# Redesigning a nanobody against formamidopyrimidine-DNA glycosylase

The target is formamidopyrimidine-DNA glycosylase (MutM) from Thermomicrobium roseum.

Target sequence: PELPEVETIRRTLAPVLIGALVIGALRGEHPEDILLDPWPVFARRVRRHRIVALERRGKYLAARFEDGDRLVIHLGMTGELRLSHPATAPGKHCHLALVLRSLRPLPPSLVDQRQRFLLRYLDIRRFGRIALLDQAGWETFTARLGPEPLDPTLDPRALWSRLRERRTAIKAALLDQALLAGIGNIYADEALFQARLHPARRCQTLSLDEVERLLVALRTVLSAAIENAGTTIRDYRDGQGRAGSFQSRLQVYGKPAGTPCPRCGTGLARIRIAGRSSVFCPRCQPLH

Starting nanobody, numbered sequentially rather than by an antibody scheme: EVQLVESGGGLVQPGGSLRLSCAASGFTFSDYTMGWFRQAPGQEREFVAAITRSGDSTDYSDSAKGRFTISRDNAKNTVYLQMNSLKPEDTGVYFCARDIWEYYSWGMDVWGQGTQVTVSS

Here is the predicted structure of the unmutated complex.
Amino acid sequence: PELPEVETIRRTLAPVLIGALVIGALRGEHPEDILLDPWPVFARRVRRHRIVALERRGKYLAARFEDGDRLVIHLGMTGELRLSHPATAPGKHCHLALVLRSLRPLPPSLVDQRQRFLLRYLDIRRFGRIALLDQAGWETFTARLGPEPLDPTLDPRALWSRLRERRTAIKAALLDQALLAGIGNIYADEALFQARLHPARRCQTLSLDEVERLLVALRTVLSAAIENAGTTIRDYRDGQGRAGSFQSRLQVYGKPAGTPCPRCGTGLARIRIAGRSSVFCPRCQPLH
Amino acid sequence: EVQLVESGGGLVQPGGSLRLSCAASGFTFSDYTMGWFRQAPGQEREFVAAITRSGDSTDYSDSAKGRFTISRDNAKNTVYLQMNSLKPEDTGVYFCARDIWEYYSWGMDVWGQGTQVTVSS
């Protein structure tokens, strides 16, 4: 999950989670791979806390409690948050659950007679991470992250100035969460295609105009992905368990080399940048 | 002081094998996902392999899959990379790294100094 998938999860969970009281936690299969804190500490600290906001920073989801502490969630590659009725079996790869009490009516398929439901964390690969952070910990953590690409106040000149300090390929820079938070392999390829920039372009060679085009392209692609509930290749699901639909709108990501470019018909090319596959149109995205 | 120290690099012929080690100190090793990355001259640092805290799950780059094996020994605070069927394209400096949150990103919070692997006749 990249920024659009995490934002979609935030939006679809927020109506259910905001205002809910955490009354306990259930241990699953391998919480030790997921939780930063030892299970007894985690289970004690989350109890009796009301969720007052559901926030996102880059690829990180944060449930903020009324005391200012945050439950911070990174889904890794295969993490899933699932709302379920307390009677529903956890299924495979469930590593923990929060037991929540709703203050508002929810469907009987989700809540029991005492208005309880579960937020389960499932993760096939277990590269996700969940941590409890106080305000100082949250500030220390988020200080590592670059600006939000969807923040309308992000100045293209500021981004350009940072890129001029780098000699790496632009695709590698887009994957760096310290430069811009929330961009991964899918949306880097899609934005570079839309901006007509070769993924191997060196950051220091980009003009201000090219950076402006790139930022516009990023915002367009990320906003469209959010409007289409994100991209599901295999595993991503929103807060209601539904697949995203943006995969049908992908222009270059994941396409075999030789596939006709959707803009000009030229065969798409594939290269590796920083160990990641990059798909681009050699005519639309010239290196020079 | 948090440190990661790689060892086990060297010169090897194509088709050969090497086992890299990364000794960790100054932190609770079992709290971290660990990764191996490499950098060839004039190239960007690239992901090679990652392993979960428990060691039960791993991930590999396309170029490493089937030839390299990442493992860890939490009792010894050490992560390993077994590299088999080595090719000249595998030449580079190999780094281990840790992070609480990421395992693919250039944003890993601590890196080792690196160990040179050279594959040539």

All structures and outcomes here come from computed predictions, not from measurements of binding.

Step 1. The framework swap S61A presumably leaves the binder on par with the baseline, which for now is the starting design. Ser61 has no stable contact, and Ala61 only grazes target Gly275. Elsewhere, binder Asp31 gains a backbone hydrogen bond to target Arg129, while binder Thr33 and Gly107 each lose a hydrogen bond. The swap is not kept.

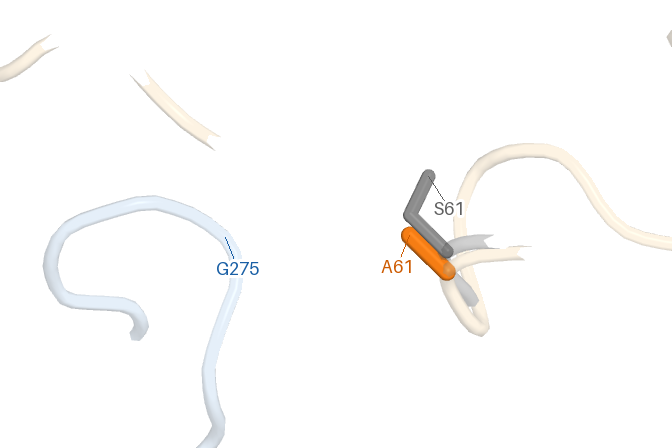
S61A beside target Gly275, with the old side chain in gray, the new one in orange and the target in blue. Here and below, any dashes link polar atoms that lie close in one sampled model; the description keeps to bonds found in a majority of the models.

Step 2. Versus the baseline, a binder with W101Y and E102Q in CDR3 is predicted to bind worse. Trp101 nestles among target Tyr60, Val72, His74, Arg129, Ala131 and Phe141, and the smaller tyrosine loses the valine, alanine and phenylalanine. Glu102 hydrogen-bonds to target Tyr60 and His74, whereas Gln102 bonds to the backbone of target Gly76. Either the lost hydrophobic packing or the rearranged bonds could be responsible, and both swaps are dropped.

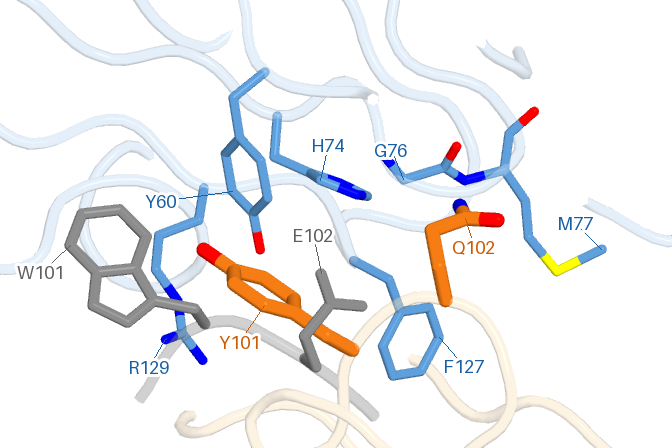
W101Y and E102Q, with the old binder laid onto the new pose, among target Tyr60, His74, Gly76, Met77, Phe127 and Arg129.

Step 3. With S61A and D99G included, the binder is expected to outbind the baseline. Ala61 again brushes target Gly275. In CDR3, Gly99 gives up the salt bridge from Asp99 to target Arg144, while binder Glu102 gains packing against target His74. Since S61A alone changes little, the gain appears to depend on D99G, perhaps because the loop settles more easily without the aspartate. Both swaps enter the baseline.

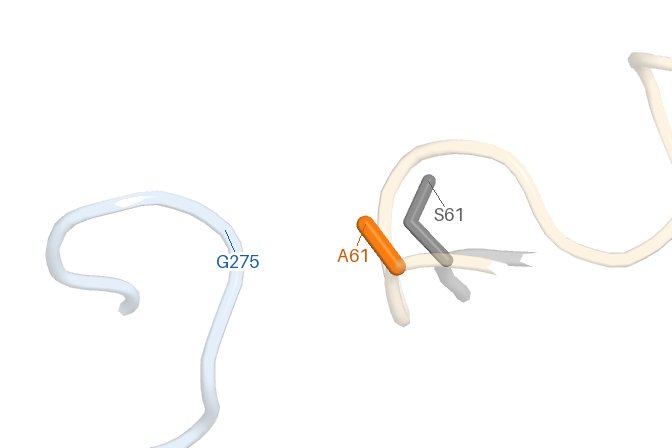
S61A next to target Gly275.

Step 4. Under S105E in CDR3, predicted affinity for the target goes up. Neither Ser105 nor Glu105 holds a lasting contact, so contacts do not explain the gain. One possibility is long-range attraction between the added negative charge and this arginine-rich face of the target. Glu105 is carried forward with Ala61 and Gly99.

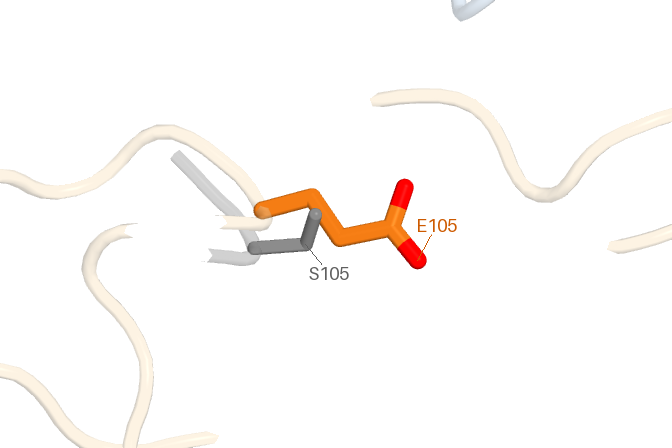
S105E, with no target residue near enough to be drawn.

Step 5. Consider T33M, A61S and G99S. Relative to the baseline, computed affinity is neither raised nor lowered. In CDR1, Met33 keeps the packing of Thr33 against target Phe127 but loses its hydrogen bond to target Arg129. Ser61 skims target Gly275 as alanine does, and Ser99, like glycine, finds no steady partner. The baseline is unchanged.

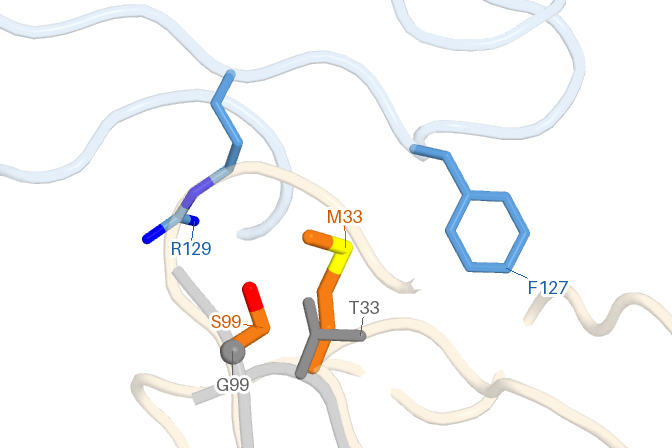
T33M and G99S with target Phe127 and Arg129.

Step 6. In terms of predicted binding, D56E and A61S leave the design level with the baseline. In CDR2, Glu56 preserves the packing and salt bridge of Asp56 with target Arg126 and avoids the nearby like charge of target Asp33. Ser61 remains peripheral. Elsewhere, binder Asp62 gains a salt bridge to target Arg272 and binder Ile100 loses its packing against target Leu36, so gains and losses may cancel. Neither swap is kept.

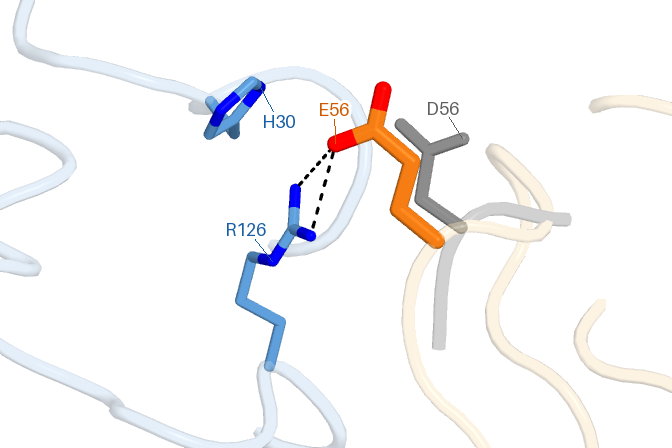
D56E with target His30 and Arg126.

Step 7. Against the baseline, the combination of A61S, G99S and I100P is predicted to bind far worse. Pro100 retains the backbone hydrogen bond to target Arg129 but loses the packing of Ile100 against target Leu36. Both serines touch the target only lightly and are tolerated in step 5, making proline the likely cause. Its ring restricts the backbone and may also strain CDR3. All three swaps are discarded.

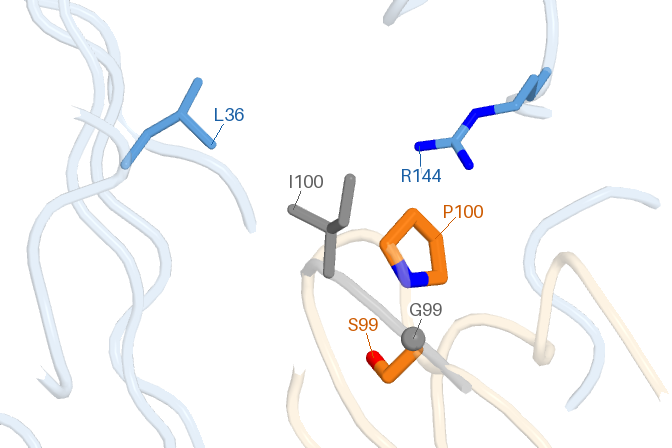
I100P and G99S with target Leu36 and Arg144.

Step 8. As long as it carries T58L in CDR2, the binder is expected to underperform the baseline. Both Thr58 and Leu58 make only glancing contact with target Arg125 and Phe127, so the contacts offer no clear reason. The β-branched threonine may better support the local strand conformation, and it stays.

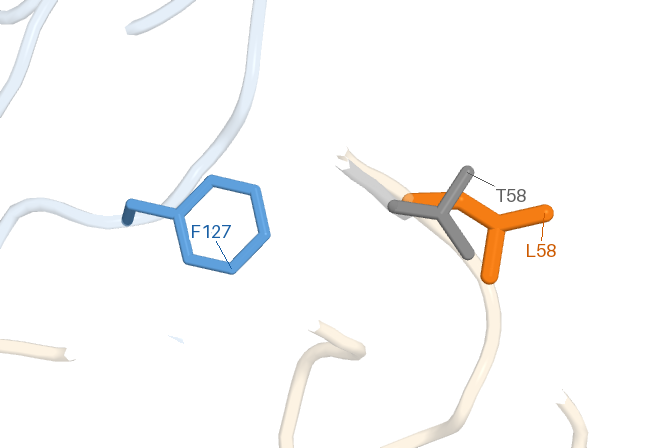
T58L beside target Phe127.

Step 9. Under T33M, K65E and I100E, modelled affinity goes up slightly. Met33 still lies against target Phe127 and trades a hydrogen bond to target Arg129 for packing. Glu100, like isoleucine, rests on target Leu36 and bonds through its backbone to target Arg129. Framework position 65 has no stable contact before or after. Added negative charge may suit this basic surface, but the step cannot separate the swaps. All three join the baseline.

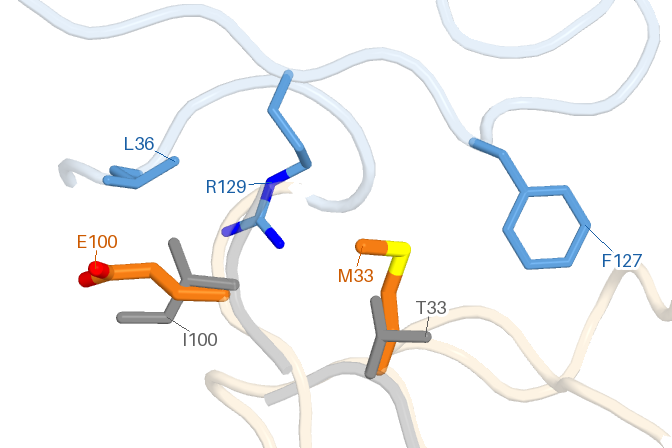
T33M and I100E with target Leu36, Phe127 and Arg129.

Step 10. Consider E102S. Relative to the baseline, the predicted affinity of this binder is lowered. Glu102 packs against and hydrogen-bonds to target Tyr60 and His74, whereas the short serine scarcely reaches the histidine. Together with step 2, this suggests that the position needs both the length of glutamate and its carboxylate. Glu102 is retained.

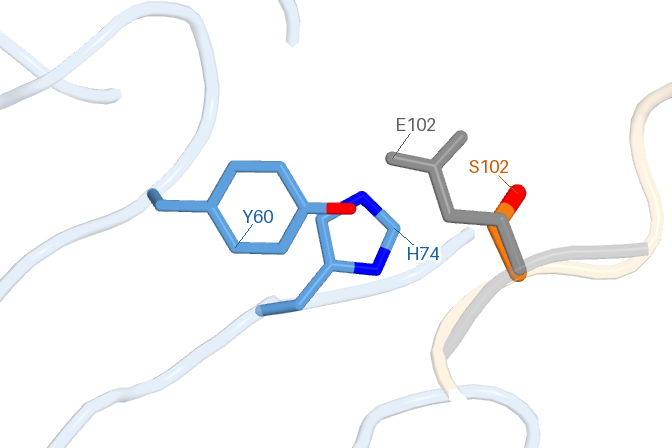
E102S with target Tyr60 and His74.

Step 11. In predicted binding, A61S, G99S and E100T put the design on par with the baseline. The serines make the same faint contacts as the residues they replace. Thr100 keeps both the packing against target Leu36 and the backbone bond to target Arg129, so a negative charge seems dispensable here. None of the swaps is adopted.

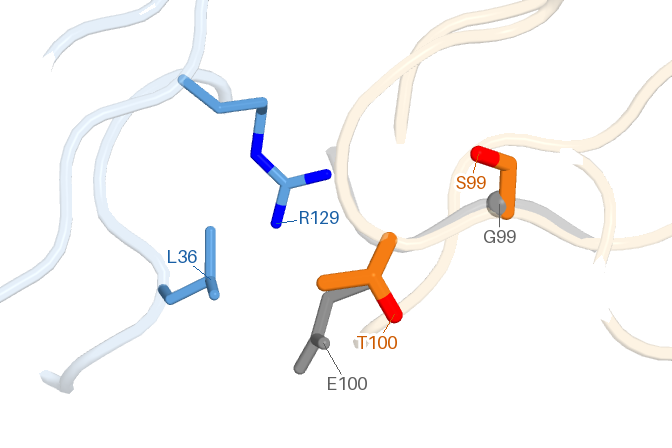
E100T and G99S with target Leu36 and Arg129.

Step 12. Versus the baseline, a binder with A61S, E65K and E100I is computed to bind slightly worse. Contacts at all three positions are essentially unchanged, although binder Glu46 loses its hydrogen bond to the backbone of target Gly275. That loss or the reduced negative charge might account for the small decline. The baseline stands.

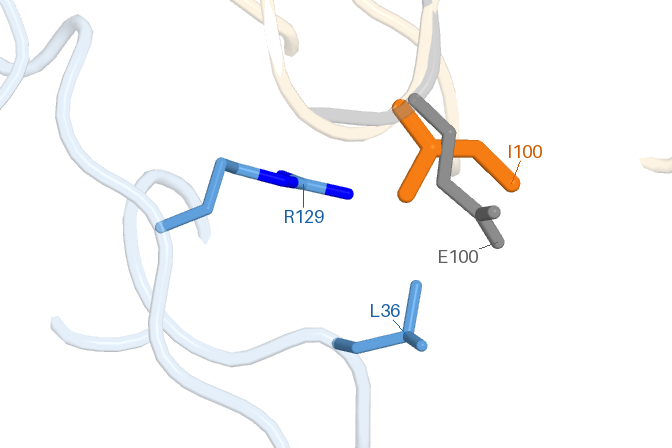
E100I with target Leu36 and Arg129.

Step 13. With S54Y and Y103L included, the binder is expected to fall far short of the baseline. In CDR2, Ser54 hydrogen-bonds to target Asp33 through both side chain and backbone, and the bulky Tyr54 loses these bonds and leans on target Glu32. In CDR3, Tyr103 contacts target Met77 and Phe127, while Leu103 keeps only the phenylalanine. Either change could dominate, and neither is kept.

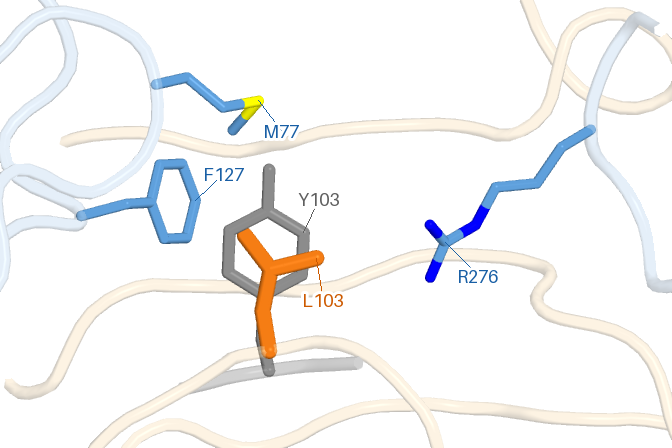
Y103L with target Met77, Phe127 and Arg276.

Step 14. Under A61S and E100I, predicted affinity goes down slightly. Ser61 still grazes target Gly275, and Ile100 keeps the contacts with target Leu36 and Arg129, leaving the decline unexplained by contacts. The result resembles step 12 even though Glu65 remains, which suggests that position 65 matters little. Since Ser61 is tolerated in step 11, isoleucine is the likelier cause. Both swaps are set aside.

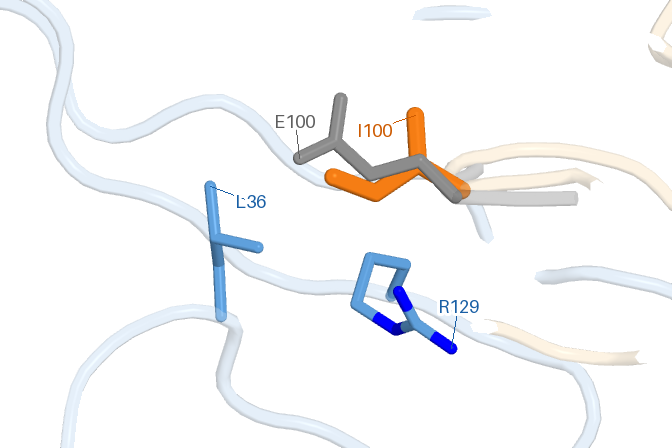
E100I beside target Leu36 and Arg129.

The best design overall is the baseline from step 9, carrying T33M, S61A, K65E, D99G, I100E and S105E. It is predicted to bind far better than the start, and its interface is modelled with confidence.

Final sequence: EVQLVESGGGLVQPGGSLRLSCAASGFTFSDYMMGWFRQAPGQEREFVAAITRSGDSTDYADSAEGRFTISRDNAKNTVYLQMNSLKPEDTGVYFCARGEWEYYEWGMDVWGQGTQVTVSS

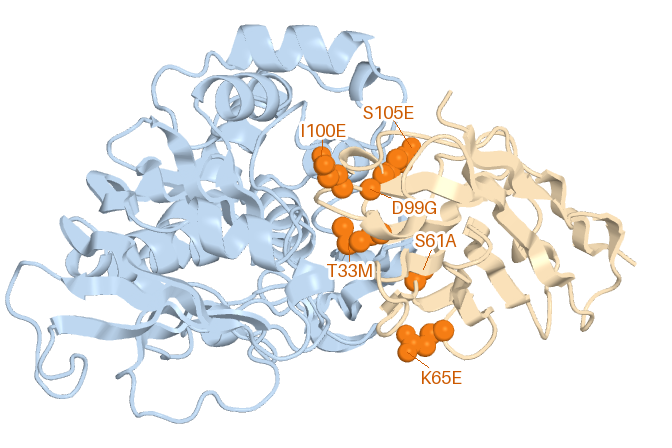
The final complex, with the target in pale blue, the binder in pale orange and the side chains that differ from the start as orange spheres.

For this target, the predictions favor a CDR3 with a large aromatic, Trp101, in the pocket lined by target Val72, Ala131 and Phe141. Beside it, they favor the long, acidic Glu102 reaching target Tyr60 and His74, and the aromatic Tyr103 spanning target Met77 and Phe127. At binder position 100, glutamate or threonine appears to suit the contact with target Leu36 slightly better than isoleucine.

In CDR2, the favored design keeps the small, polar Ser54 against target Asp33, along with Thr58. Its acidic residues 56 and 59 pair with target Arg126 and Arg125, and framework Glu44 pairs with target Arg202, although positions 44 and 59 are never varied. The predictions also favor glycine or serine over aspartate at binder position 99, and glutamate at 105, despite little direct contact. They disfavor proline at 100, serine at 102 and leucine at 58, as well as the pairs W101Y with E102Q and S54Y with Y103L.